Designing a minibinder against a molybdopterin synthase subunit

The target is the catalytic subunit of molybdopterin synthase from an unclassified Candidatus Omnitrophota bacterium. The site spans helices, strands and loops, and combines aromatic, methionine and proline side chains with many charged ones.

Target sequence: MYLTDQPISASDFLSRQPDESCGAVASFIGVVRSHEEECRVKGLYYDSYSSMAEKAIRSIIDEVKGRYEAHEIRVLHRVGWLEVGEVAVAITVTAPHRNEAFAAVRAVVDQIKERVPIWKKEVYADGTSEWMRCDDPAELIHEARRH

The binder has 92 residues and meets the site mainly through its second and third helices.

Starting binder: LSDLDELMSEEQREELRRLQRRLGFSRRDIRALARYLINDILNGASREDVVDEAIEYMNIFKKKEVPKAREFAKEMYELAKELAEKERARRQ

Modelled complex:
Amino acid sequence: MYLTDQPISASDFLSRQPDESCGAVASFIGVVRSHEEECRVKGLYYDSYSSMAEKAIRSIIDEVKGRYEAHEIRVLHRVGWLEVGEVAVAITVTAPHRNEAFAAVRAVVDQIKERVPIWKKEVYADGTSEWMRCDDPAELIHEARRH
Amino acid sequence: LSDLDELMSEEQREELRRLQRRLGFSRRDIRALARYLINDILNGASREDVVDEAIEYMNIFKKKEVPKAREFAKEMYELAKELAEKERARRQ
């Protein structure tokens, strides 16, 4: 299972012992943050069609293992309500050497953001809220306007 | 699954873009849907199951029922089926 409505333990992902053939472990921990230039974010609600998201994540893992020679890939994405500072996603990769580990973890993060149907609802301090896709194009457009 | 850009012909890219515009999807989202359906077909899902999943996917992304969703889902299925057949041929 790649989705959970329970808090994610970053320490559990960092404490895993790799297979003896692996000299590298790489992890990514995505954490809920508040934006400085928007209404203060109180928290997030992640929503997903879990069957679709699970299938998509499984496909990503299989593809990355084949491309980057990663040994083990773990992925866990939180759904439901999260407060600022909570872990939204945890990914860990074990591999023979650091180059494979870094490349694989980066690829998994990028592919999840690109392909997995997960939505977030930002809830602001004034009680308003807005649904958006993870890495919504609106965020990219906002960033571009600042430059 | 192969890189979607390597798999698609120019005509198939144009077809995907037309579907993207009619659905009001971002480039990212229409491509994610296409990859999802291709993988589903490669894993043996029936036409009816793939169409039903495409409808659900569209409704989730739009956060509402999409008008004419079944028509769009059938068009997406036909494109995904062509690409799945190309992918199977490449794997041989």

None of these binders has been made or tested, so every structure and outcome here is computed. Each variant is compared with the baseline, the best design so far, and its swaps carry forward only if it becomes the new baseline. Swaps are always in the binder.

Does R28H with Y36F improve or worsen binding? Both sit on helix 2. R28 rests against target E114 and R133 and hydrogen-bonds to the backbone of C134, while Y36 lies on target M52 and K55.

Prediction: It worsens binding greatly, and no reliable pose emerges. Histidine lacks arginine's reach and phenylalanine lacks tyrosine's hydroxyl, so either loss could matter.

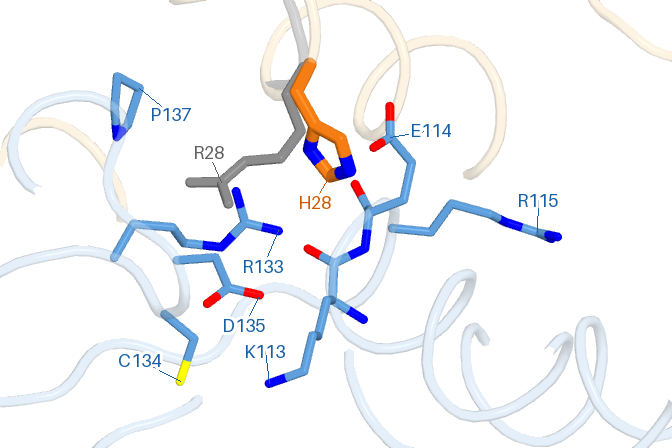
R28H overlaid on the baseline pose near target E114, R133 and C134, with the old side chain gray, the new one orange and target residues blue. Each close-up shows one of several predicted models, with close polar atoms joined by dashes; the text follows the consensus of the predictions, so the two can differ.

True or false: D29E with E56D strengthens binding? D29, on helix 2, forms a salt bridge with target R133. E56, on helix 3, touches target Y49 and M52.

Prediction: False; binding weakens, and the binder's placement is uncertain. Both swaps preserve charge, which suggests that length matters at one or both positions.

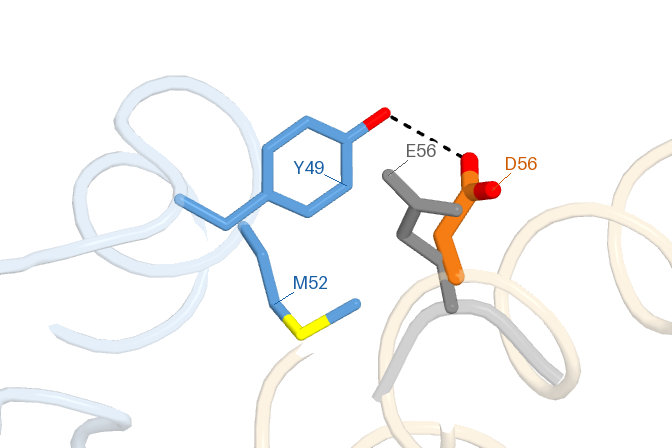
E56D beside target Y49 and M52.

Is the effect of F61V on affinity positive, negative or null? F61, on helix 3, contacts target P117, W119 and R133.

Prediction: Negative. There is no dependable pose to inspect, but valine probably covers less of that surface than the ring does.

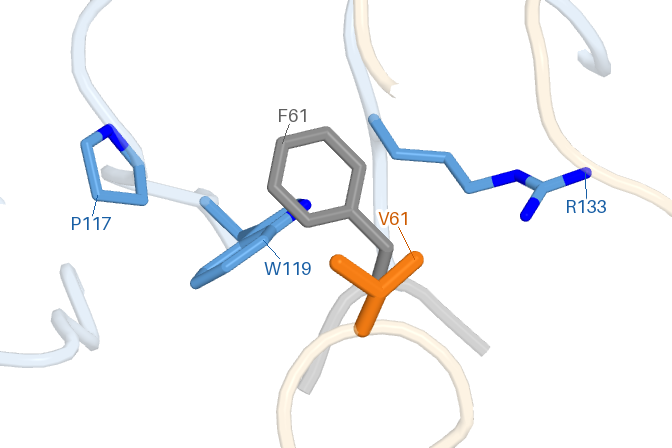
F61V with target P117, W119 and R133.

Does D29L help or hurt binding? It replaces the aspartate that pairs with target R133.

Prediction: It hurts badly, leaving no convincing pose. Leucine cannot form a salt bridge, and together with the glutamate variant this hints that a short, polar side chain suits the position.

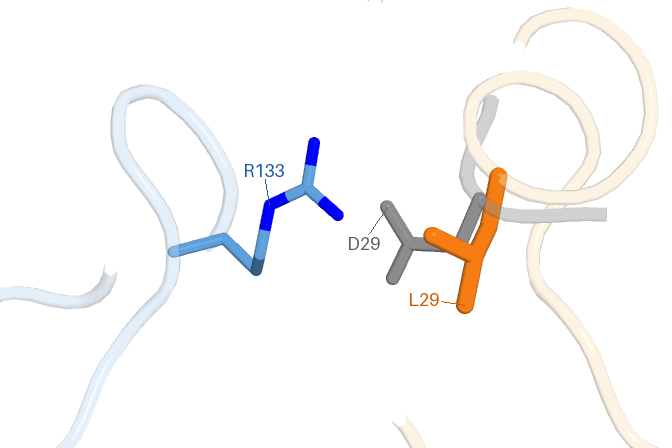
D29L next to target R133.

True or false: A32V with F61V strengthens binding? A32, on helix 2, touches target R115, and F61 covers target P117, W119 and R133.

Prediction: True, binding improves, and this becomes the baseline. The pose shifts, with V32 reaching target P117 as well as R115, and V61 keeping only W119. Binder R28 leaves target E114 and the like-charged R133 to hydrogen-bond with the backbone of K113, V116 and I118. Since F61V alone does harm, the gain points to A32V, whose added bulk may help reseat the helix.

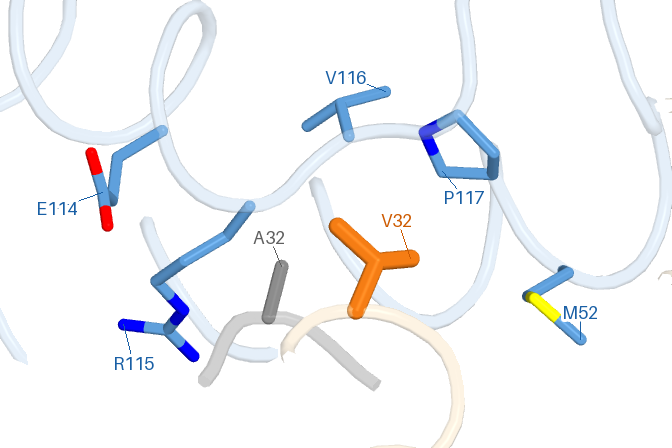
A32V among target M52, R115, V116 and P117.

Is R28N positive, negative or null for affinity? R28 now bonds to the target backbone at K113, V116 and I118.

Prediction: Strongly negative, with no trustworthy pose. Asparagine, like histidine, is probably too short to replace an arginine that donates hydrogen bonds along a distant stretch of backbone.

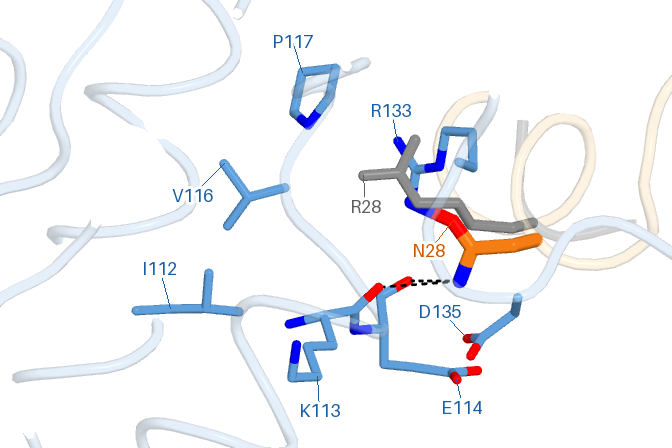
R28N near target K113, E114 and V116.

Does Y36I improve or worsen binding? Y36 lies against target M52 and K55 and, in this baseline, hydrogen-bonds to K55.

Prediction: It worsens it. I36 retains only M52, which binder E53 now touches too. A likely cost is that isoleucine's side chain cannot make a hydrogen bond.

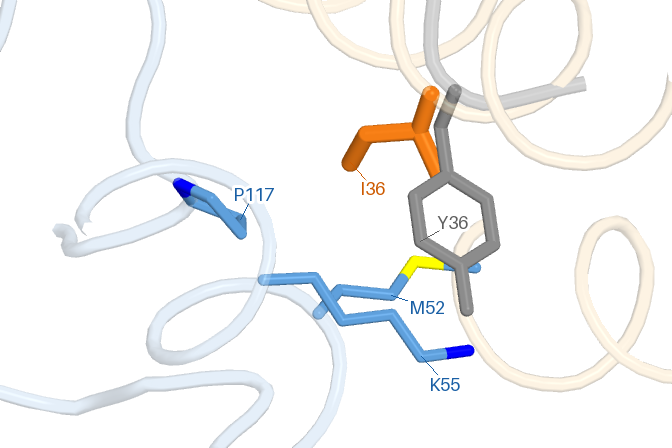
Y36I with target M52, K55 and P117.

True or false: V32M with Y57L tightens binding? V32 sits against target R115 and P117. Y57, on helix 3, spans target Y49, M52 and W119.

Prediction: False; binding gets weaker. M32 extends to target W119, but L57 loses it, and binder Y36 no longer rests on target K55. The missing ring or crowding by methionine could be responsible.

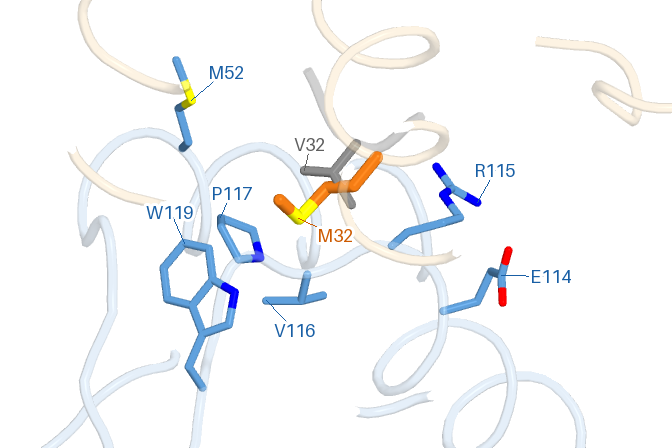
V32M beside target R115, P117 and W119.

Is the combined effect of Y36E, E56L and Y57I positive, negative or null? Y36 contacts target M52 and K55, E56 hydrogen-bonds to target Y49, and Y57 covers target Y49, M52 and W119.

Prediction: Strongly negative, and the binder cannot be placed reliably. Stripping out both rings and the bond to Y49 may remove too much, though no single swap can be blamed.

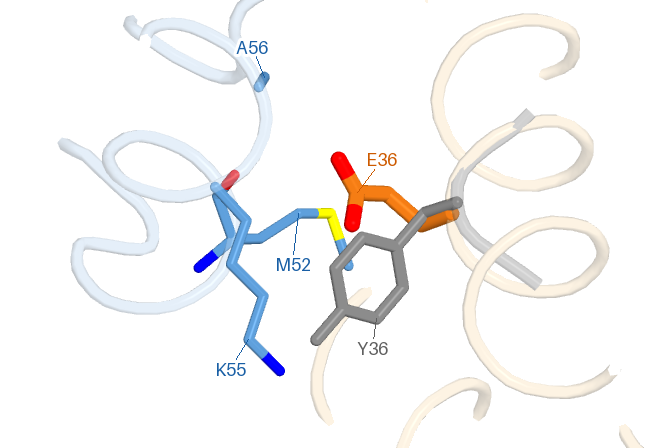
Y36E overlaid on the baseline pose near target M52, K55 and A56.

Can you tell whether R35E improves or worsens binding to the target? R35, on helix 2, leans on target R115 despite their shared positive charge.

Prediction: It worsens it. E35 gains a salt bridge with R115 but sits near the negative target E63. With both charges nearby, the reversal seems to trade one repulsion for another.

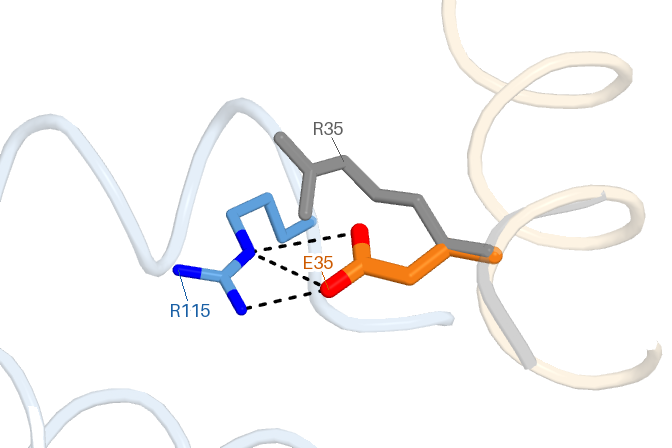
R35E next to target R115.

True or false: Y36N strengthens binding? The tyrosine touches target M52 and K55 and hydrogen-bonds to the lysine.

Prediction: True, by a wide margin, and Y36N joins the baseline. N36 keeps M52 and hydrogen-bonds to the backbone of target R115. Binder E53 gains contact with target Y49 and M52 and a salt bridge to K55, while binder R28 loses its bond to target I118. The small amide probably fits closely against the target backbone, supplying a bond that isoleucine cannot.

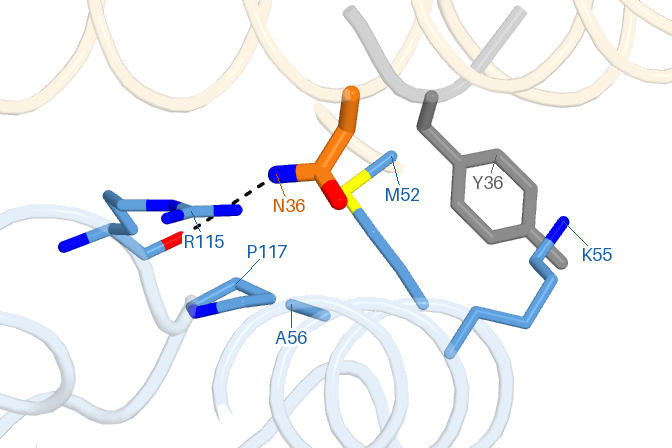
Y36N among target M52, K55, R115 and P117.

Are E53V, V61K and K63W together positive, negative or null for affinity? E53, on helix 3, touches target Y49 and M52 and pairs with K55. V61 touches target W119. K63, in a loop, pairs with target D47 and rests on W131.

Prediction: Strongly negative. V53 keeps only Y49, and K61 puts a charge beside W119. W63 hydrogen-bonds to D47 and reaches target K121, A144 and H147. Those additions apparently fail to offset the lost salt bridges, the new charge, or both.

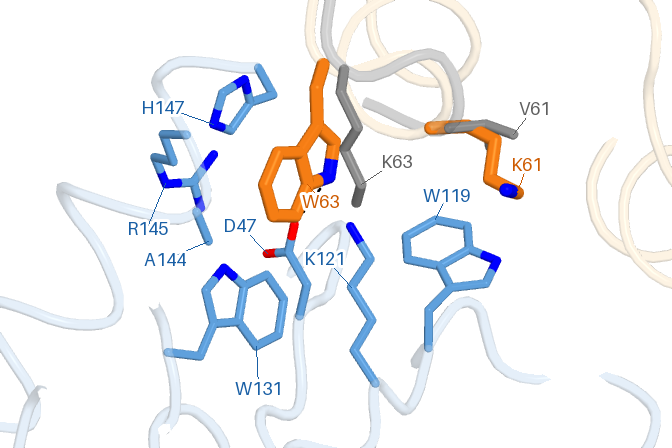
K63W and V61K near target D47, W119, K121 and W131, with the old binder overlaid on the new pose.

Does Y57F with K63D improve or worsen binding? Y57 nestles among target Y49, M52, P117 and W119, while K63 engages target D47 and W131.

Prediction: Neither; it looks neutral, so the baseline stays. F57 keeps the same partners, D63 has no lasting contact, and binder D29 picks up target W119. The hydroxyl and the lysine's salt bridge both seem dispensable, unless their effects cancel.

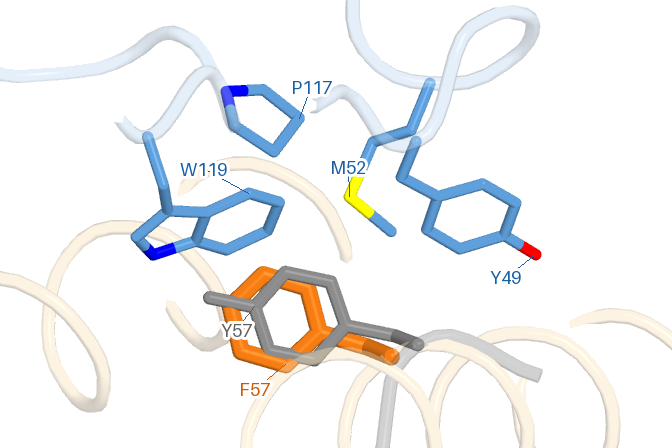
Y57F with target Y49, M52, P117 and W119.

True or false: R35Y, Y57F and V61G together strengthen binding? R35 lies against target R115, Y57 against target Y49, M52, P117 and W119, and V61 against W119.

Prediction: True, and all three enter the baseline. Y35 keeps R115, F57 keeps the tyrosine's partners, and G61 only grazes W119. Binder D29 gains contact with W119, binder E53 slips off Y49 and M52, and binder D3 nears the like-charged target E114. Relief of repulsion at position 35 is a plausible explanation, but no variant isolates it.

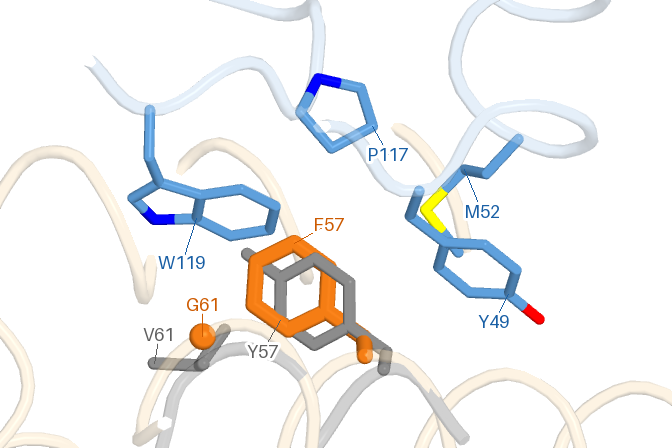
Y57F and V61G beside target Y49, M52, P117 and W119.

Is the effect of L1M, D40N and I60L positive, negative or null? The backbone of L1, at the binder's tip, bonds to target E63. D40, on helix 2, pairs with target K55, and I60, on helix 3, touches target Y49 and W119.

Prediction: Null. M1 and L60 preserve those contacts, while N40 hardly reaches K55. That salt bridge may matter little because binder E53 also pairs with the lysine.

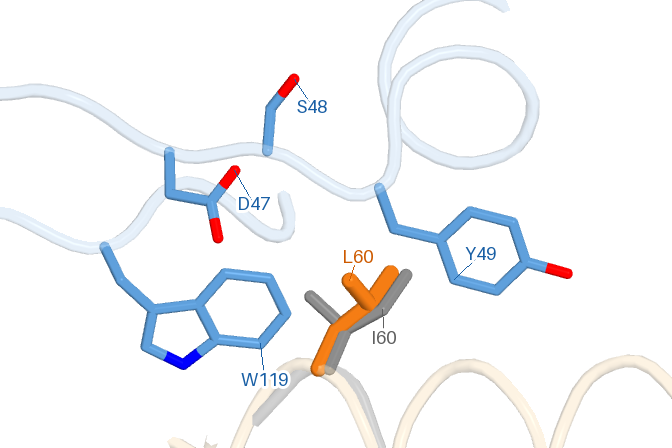
I60L near target D47, Y49 and W119.

Do F57Y, K63R and K64R help or hurt binding? F57 contacts target Y49, M52, P117 and W119. K63 engages target D47 and W131, and its loop neighbor K64 has no consistent partner.

Prediction: Neither. Y57 and R63 keep the same partners, and R64 remains unengaged. Position 57 again appears to accept either ring.

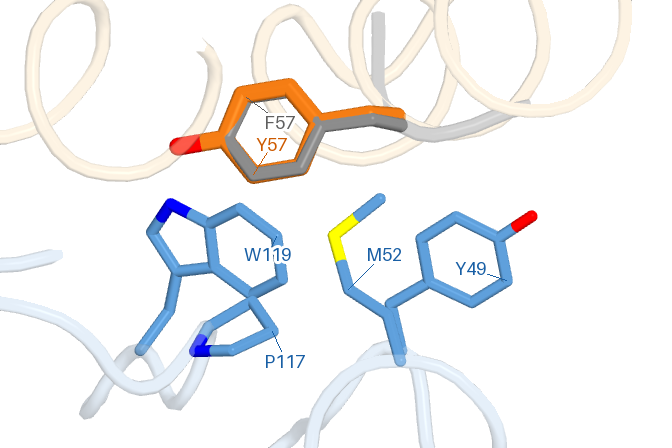
F57Y among target Y49, M52, P117 and W119.

True or false: F25V with V32K strengthens binding? F25, in a loop, just brushes target R133, while V32 sits on target R115 and P117.

Prediction: False; binding gets much weaker. The pose shifts and V25 makes no stable contact. K32 lies along target E114, R115 and V116 and bonds to the V116 backbone, while binder R28 loses its bonds to target K113 and V116. The lysine may be displacing the arginine, although F25V could contribute.

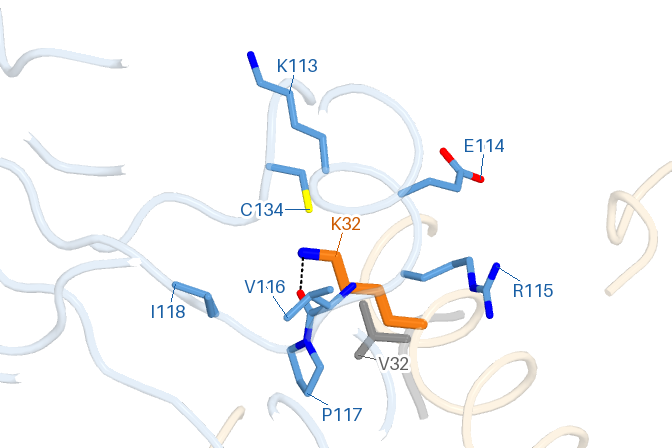
V32K with target K113, E114, R115, V116 and P117.

Is S9N with S26T positive, negative or null for affinity? Both are loop positions, where S9 has no regular target contact and S26 touches target R133.

Prediction: Null. N9 stays unengaged and T26 still touches R133, so these mild swaps probably leave the interface as it is.

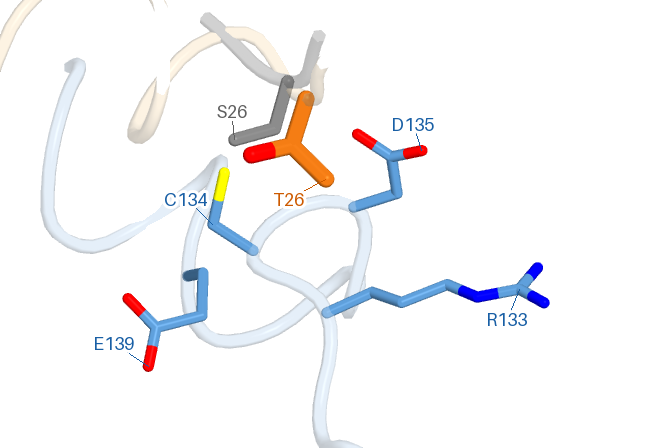
S26T near target R133, C134 and D135.

The best design overall carries A32V, R35Y, Y36N, Y57F and F61G, the last by way of valine. It is predicted to bind far better than the start, with a confidently modelled interface.

Final binder: LSDLDELMSEEQREELRRLQRRLGFSRRDIRVLAYNLINDILNGASREDVVDEAIEFMNIGKKKEVPKAREFAKEMYELAKELAEKERARRQ

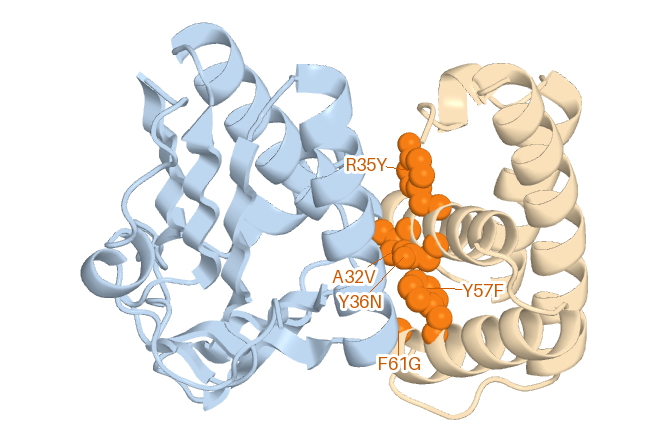
The whole final complex, with the target pale blue, the binder pale orange and side chains that differ from the start as orange spheres.

So what does this target want? The predictions favor a helix 2 that hydrogen-bonds to the target's backbone. In the final model, binder R28 reaches target K113, V116 and I118, and binder N36 bonds to target R115. They also favor a compact hydrophobic valine at binder position 32, against target R115 and P117, and aspartate at 29, which ends up hydrogen-bonded to target W119. An uncharged side chain such as tyrosine appears to suit position 35.

On helix 3, the predictions favor phenylalanine or tyrosine at 57, over target Y49, M52, P117 and W119, with isoleucine or leucine at 60. The best design also keeps binder E53 paired with target K55 and binder E56 against target Y49. Position 61 can be small once V32 is present, and the salt bridges from binder positions 40 and 63 look optional.

The computed results argue against shortening R28, putting leucine at 29 or isoleucine at 36, and making 35 acidic. With less certainty, because the swaps come in groups, they also discourage long side chains at 32, lysine at 61 and losing the ring at 57.